# Minibinder edits against a Tianweitania surface antigen domain-containing protein

The target is a surface antigen domain-containing protein from Tianweitania.

Target sequence: MSKADDVSVTTASIAGGQPADTQMISDQSTIRNAVSQADLSTLDQTGMAWTNDETGSRGAISSISEYADSGATCRKFVVSRESYNGVSLYDGDACLVNGRDWKMRAFKSM

Starting binder: QQERENERREEYEKIAQKMILEYIREMREVKKRGGNGKKEIKKLRKAYIEAMLELSKEMKKQQ

All structures and binding outcomes here are computed predictions, not measurements.

## 1. K38->E

The first parent sequence is the starting binder, whose K38, in helix 2, has no steady target contact. With K38->E, predicted binding is much weaker, and the edit is dropped. No reliable bound structure emerges, which the contacts do not explain.

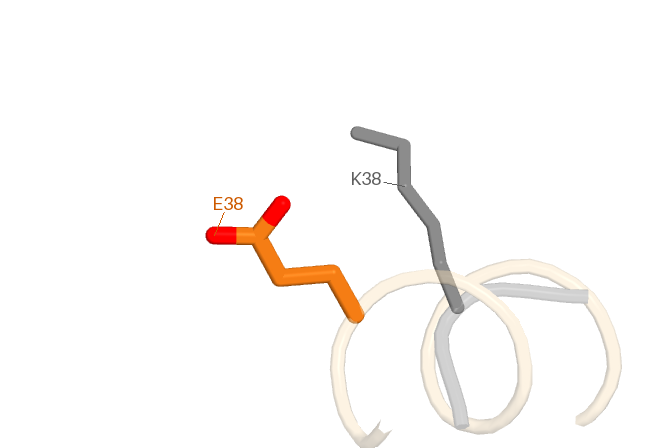
K38->E, with no target residue near enough to draw; close-ups show the old side chain in gray, the new one in orange and target residues in blue. In every panel, a dashed line is a polar contact in that particular model; a bond that most other predictions lack is treated as absent in the text.

## 2. K57->E

This candidate reverses the charge of K57, another helix 2 residue without a steady target contact. Predicted binding is about the same, and the parent sequence stays. E57 also makes no lasting contact, which probably explains the tolerance.

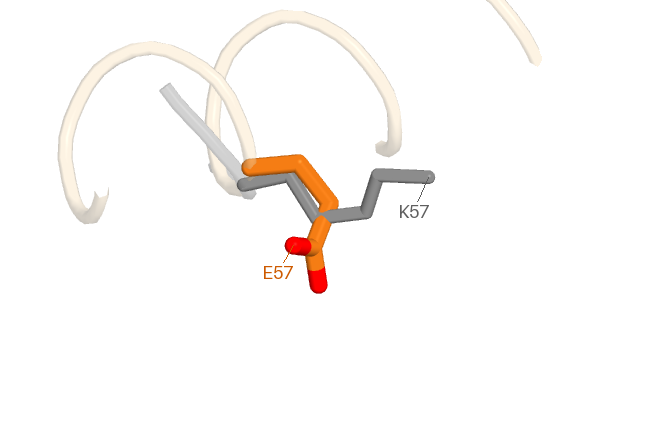
K57->E, with no target residue close enough to draw.

## 3. E13->R

E13, in helix 1, rests against target A49. The predicted effect of E13->R is strongly negative, so E13 stays. The candidate cannot be placed confidently on the target. Arginine's length or opposite charge may fit poorly here.

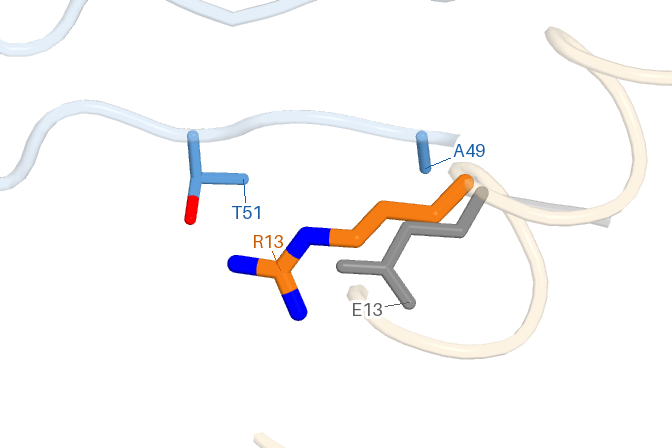
E13->R overlaid on the parent's pose, with target A49 and T51.

## 4. I24->V

I24->V shortens a helix 1 side chain that touches target S63 and V78. The candidate is predicted to bind better and becomes the parent sequence.

V24 keeps both contacts, while binder I20 gains target S80 and L89, and binder R25 hydrogen-bonds to target Q45. The smaller side chain may let the helix settle more closely onto the target's strands.

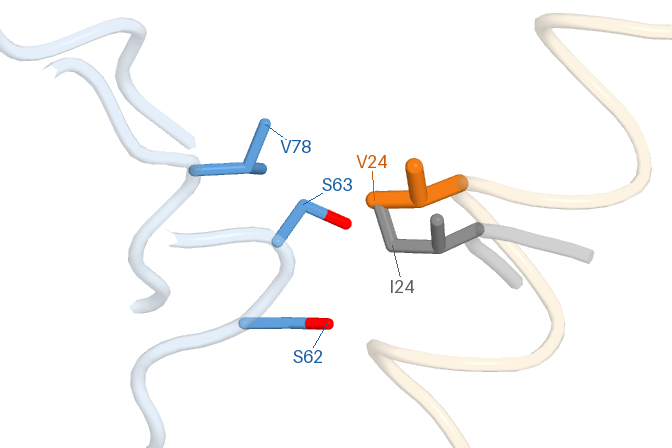
I24->V beside target S62, S63 and V78.

## 5. R45->K

R45, in helix 2, lies against target L89 and M110 and hydrogen-bonds to the M110 backbone. Predicted binding is stronger with R45->K, and the edit is carried forward.

K45 makes the same contacts, and binder R25 loses its bond to target Q45. The contacts do not explain the gain, though the slimmer lysine may fit more easily.

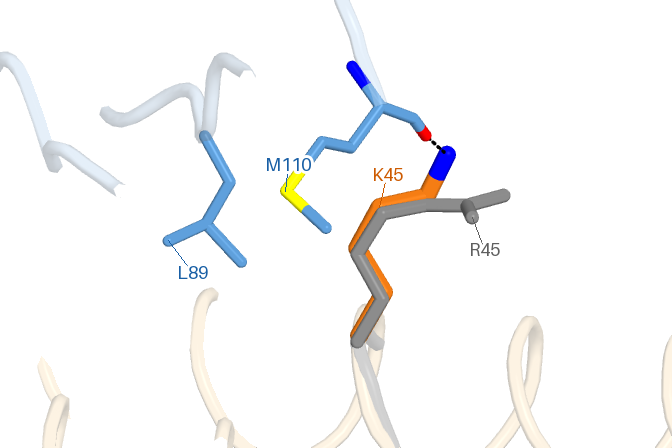
R45->K beside target L89 and M110.

## 6. I20->F

I20, in helix 1, sits on a patch formed by target A60, S62, V78, V79, S80 and L89. With I20->F, the candidate is predicted to bind worse and is set aside.

F20 adds target I61, and binder Q17 and M52 gain contacts with the target's T46 backbone and E82, respectively. However, binder E13 leaves target A49, Q17 leaves target M48, and binder Y48 loses its hydrogen bond to target S80. In this parent, the ring seems to unsettle its neighbours.

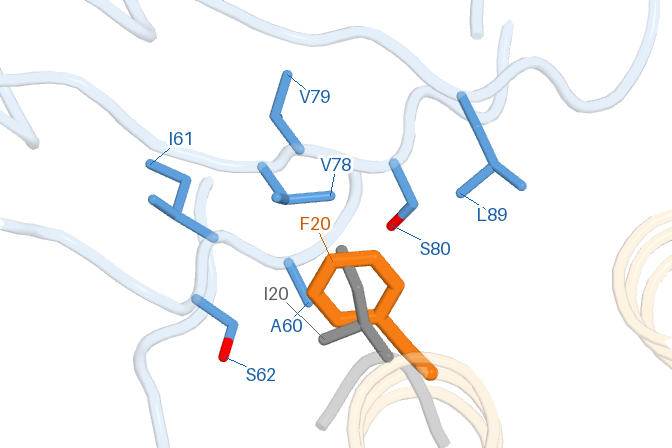
I20->F among target A60, I61, S62, V78, V79, S80 and L89.

## 7. Y48->F

Y48, in helix 2, touches target S80 and L89 and hydrogen-bonds to S80. Y48->F removes its hydroxyl. Predicted binding is far weaker, and the parent sequence is unchanged. No dependable complex is modelled, so this particular parent may rely on that hydrogen bond.

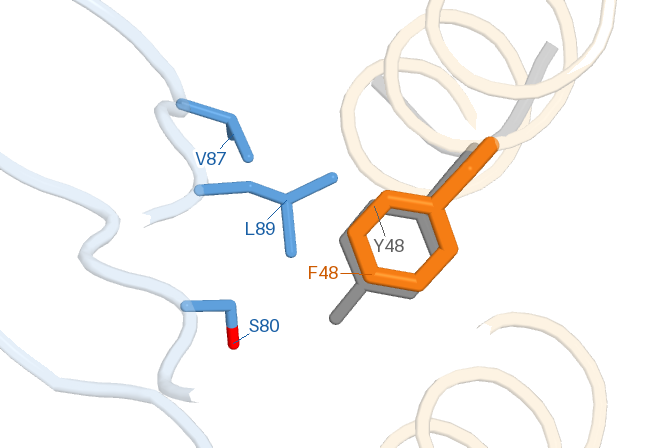
Y48->F overlaid on the parent's pose, with target S80, V87 and L89.

## 8. Q17->V, Y23->F and M27->R

All three edits fall in helix 1, where Q17 touches target M48, Y23 touches target L89 and M110, and M27 touches M110. The predicted effect is positive, and all three enter the parent sequence.

V17 spreads across target G47, M48 and A49, F23 adds target V78 to the tyrosine's contacts, and R27 forms a salt bridge with target D91. Broader nonpolar packing and the charge pair could both help, but no single edit can be credited.

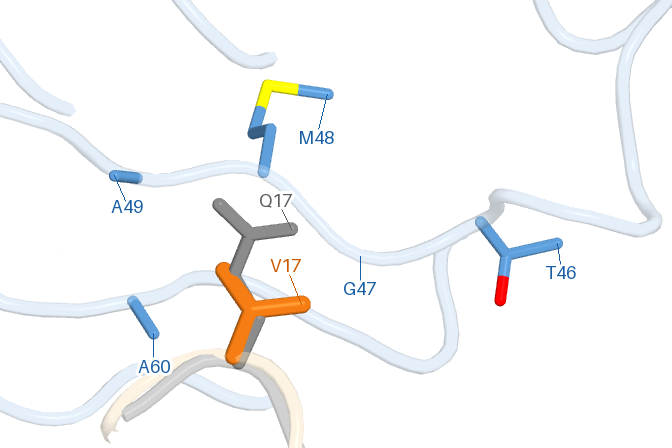
Q17->V beside target T46, G47, M48, A49 and A60.

## 9. Y12->Q, L21->E and I49->F

In helix 1, Y12 lies against target R58 and hydrogen-bonds to target E82, while L21 only grazes target T46, G47 and S62. In helix 2, I49 touches target V87. Edited at all three, the candidate is predicted to bind much worse and is dropped.

Q12 hydrogen-bonds to R58 but gives up E82. E21 touches T46 and bonds to the G47 backbone, and F49 covers target V87, S88 and L89. Binder L53 loses V87, and binder S56 loses its bond to E82. Releasing E82 may be costly, though the edits' effects cannot be separated.

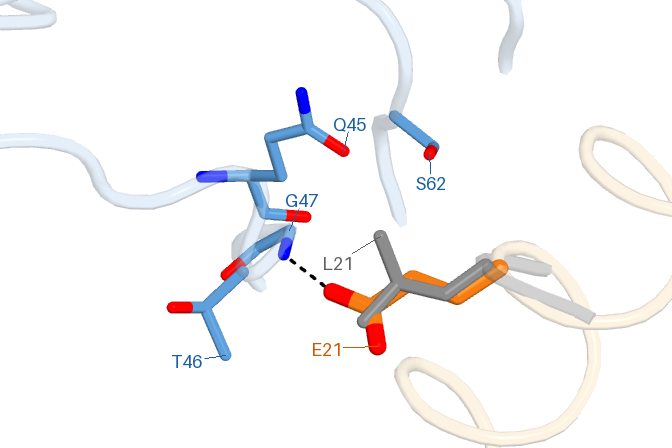
L21->E beside target Q45, T46, G47 and S62.

## 10. I20->F

I20->F is now made in the parent sequence from candidate 8, where I20 still covers target A60, S62, V78, V79, S80 and L89. The predicted effect is neutral, and I20 stays.

F20 again adds target I61. Binder Y12 gains a hydrogen bond to target R58, and binder L21 and R27 reach target G47 and M110, respectively. The losses of candidate 6 do not recur, suggesting that the revised helix accommodates the ring without profiting from it.

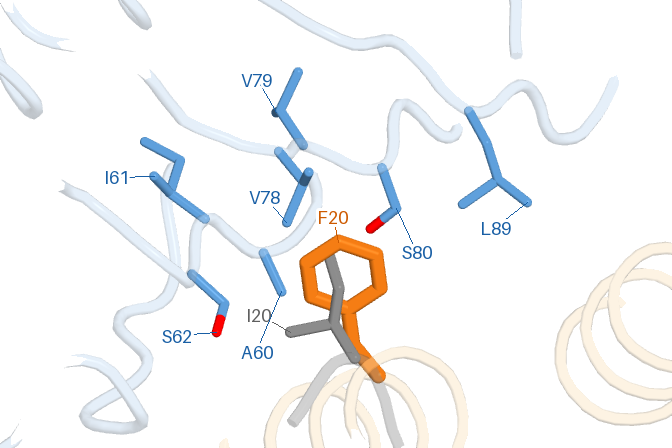
I20->F with target A60, I61, S62, V78, V79, S80 and L89.

## 11. Y48->F

Y48->F is also repeated in this parent, where Y48 still touches target S80 and L89 and hydrogen-bonds to S80. Predicted binding is stronger, and the candidate becomes the parent sequence.

F48 gives up the hydrogen bond but keeps both packing contacts and adds target V87. Only the edits of candidate 8 separate this from candidate 7. Together they may secure the interface enough for a fully nonpolar ring to be preferred.

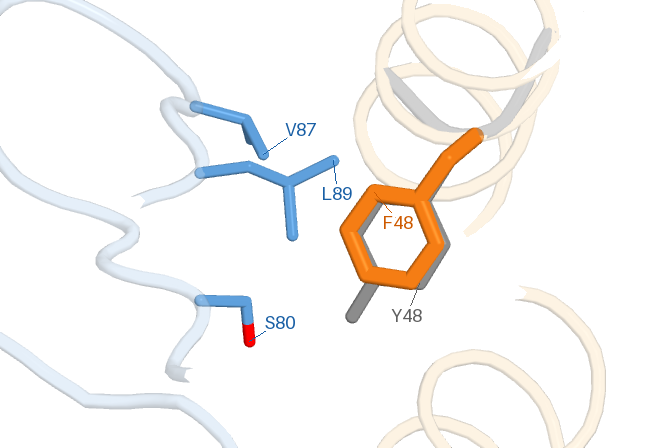
Y48->F beside target S80, V87 and L89.

## 12. A16->M, V17->S and F23->V

In helix 1, A16 brushes target A60, V17 covers target G47, M48 and A49, and F23 meets target V78, L89 and M110. The combined predicted effect is strongly negative, and none of the edits is kept.

M16 reaches target G59 and A60, but S17 makes only glancing contacts and V23 retains just M110. Binder I20 loses target V79 and L89. Binder K45 trades its M110 backbone bond for one to target S109, and binder L21 gains target Q45. Thinner nonpolar packing is a likely cause, although crowding by M16 could contribute.

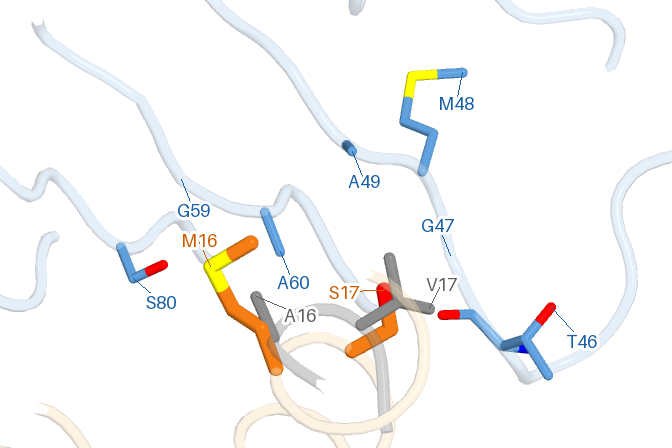
V17->S and A16->M with target T46, G47, M48, A49, G59, A60 and S80.

## 13. F48->N

F48->N puts a small polar side chain in place of the ring covering target S80, V87 and L89. Predicted binding is weaker, so F48 stays.

N48 touches only L89, and binder I20 loses target V79, S80 and L89. An aromatic ring here appears both to cover the target and to support I20.

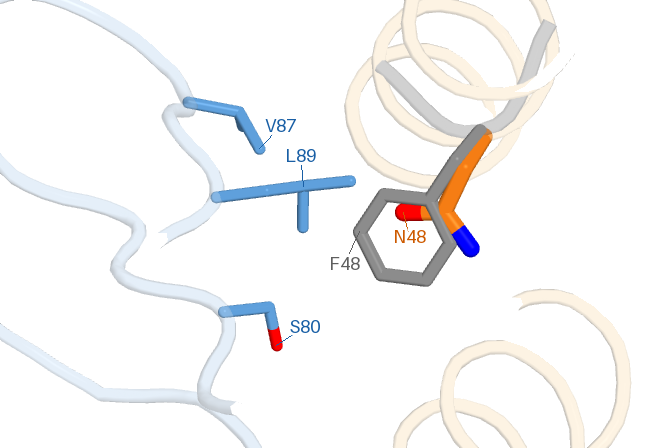
F48->N beside target S80, V87 and L89.

## 14. I49->R

I49, in helix 2, rests on target V87. With I49->R, predicted binding is essentially unchanged, and the edit is not adopted. R49 still touches V87, perhaps through its nonpolar stem, while binder V24 loses target S63.

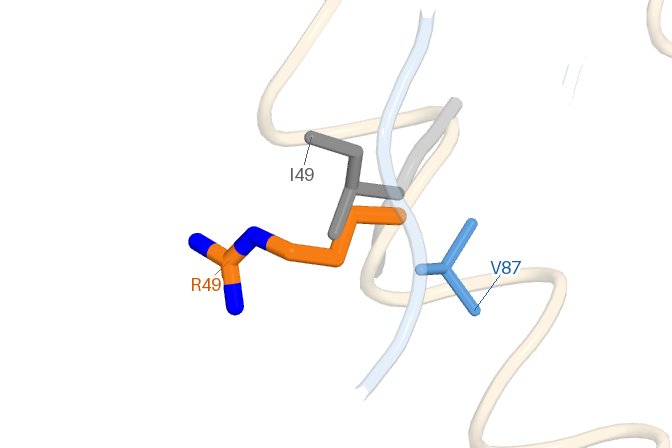
I49->R beside target V87.

## 15. I20->K

I20->K brings a charge to the residue covering target A60, S62, V78, V79, S80 and L89. The candidate is predicted to bind far worse and is discarded. It has no trustworthy bound structure, probably because burying a charge on this largely nonpolar patch is costly.

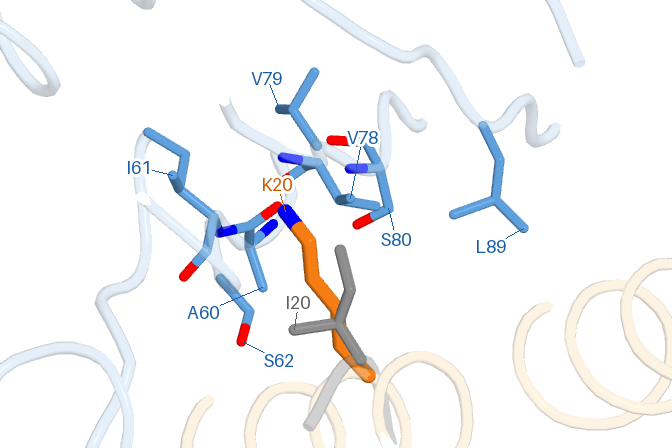
I20->K overlaid on the parent's pose, with target A60, I61, S62, V78, V79, S80 and L89.

## 16. R28->K

R28, in helix 1, makes no lasting target contact. The predicted effect of R28->K is neutral, and the parent sequence stands. Binder V24 loses target S63, but K28 keeps the charge and remains off the interface, so it probably changes little.

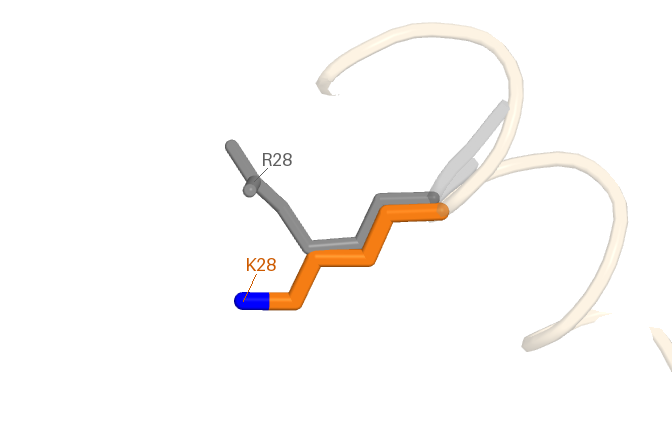
R28->K, with no target residue near enough to draw.

## 17. I20->V

I20->V trims the side chain lying on target A60, S62, V78, V79, S80 and L89. The candidate is predicted to bind about as well, and I20 is retained.

V20 keeps A60, S62 and V78, and binder K45 loses target L89. Nonpolar character seems to matter more at position 20 than exact size.

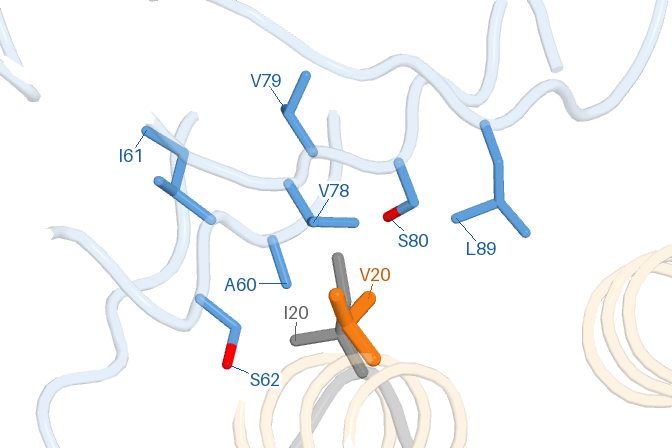
I20->V among target A60, I61, S62, V78, V79, S80 and L89.

## 18. L21->N

L21, in helix 1, touches target S62. L21->N leaves predicted binding about level and is not carried forward. N21 hydrogen-bonds to S62, which may make up for the lost packing.

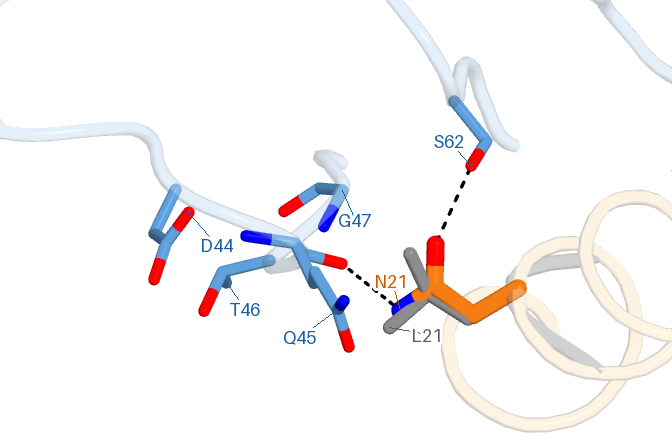
L21->N with target D44, Q45, T46, G47 and S62.

## The final design and what the target favors

The best design is candidate 11, which carries Q17->V, Y23->F, I24->V, M27->R, R45->K and Y48->F. Its interface is modelled with confidence, and it is predicted to bind far better than the starting binder.

Final binder: QQERENERREEYEKIAVKMILEFVRERREVKKRGGNGKKEIKKLKKAFIEAMLELSKEMKKQQ

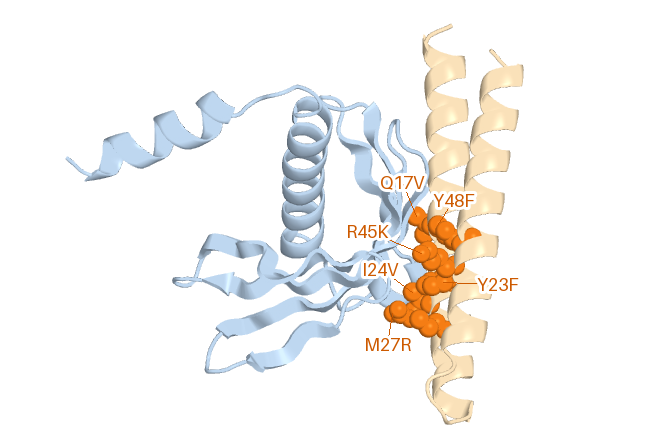
The final complex, with the target in pale blue, the binder in pale orange and side chains that differ from the start as orange spheres.

The predictions favor a nonpolar core on the target's strands around A60, V78, S80, V87 and L89. Binder position 20 needs a nonpolar side chain: isoleucine or valine serves, and phenylalanine is at best neutral. Position 24 prefers valine to isoleucine. Position 48 favors an aromatic ring, with phenylalanine beating tyrosine only once V17, F23 and R27 are present. Those three are favored as a set, packing against target G47 to A49, V78, L89 and M110 and pairing with target D91.

Around the core, lysine is preferred to arginine at binder position 45, bonding to the target's M110 backbone. Binder Y12 and S56 hydrogen-bond to target E82, and binder M52 and L53 cover target V87, though none of these is tested alone. Positions 21, 28, 49 and 57 tolerate the single edits tried.

The predictions argue against lysine at binder position 20, a small polar residue at 48, the charge reversals at 13 and 38, and the combined edits of candidates 9 and 12. They also favor rechecking an edit when its neighbours change, since the same substitution can hurt one parent sequence and help another.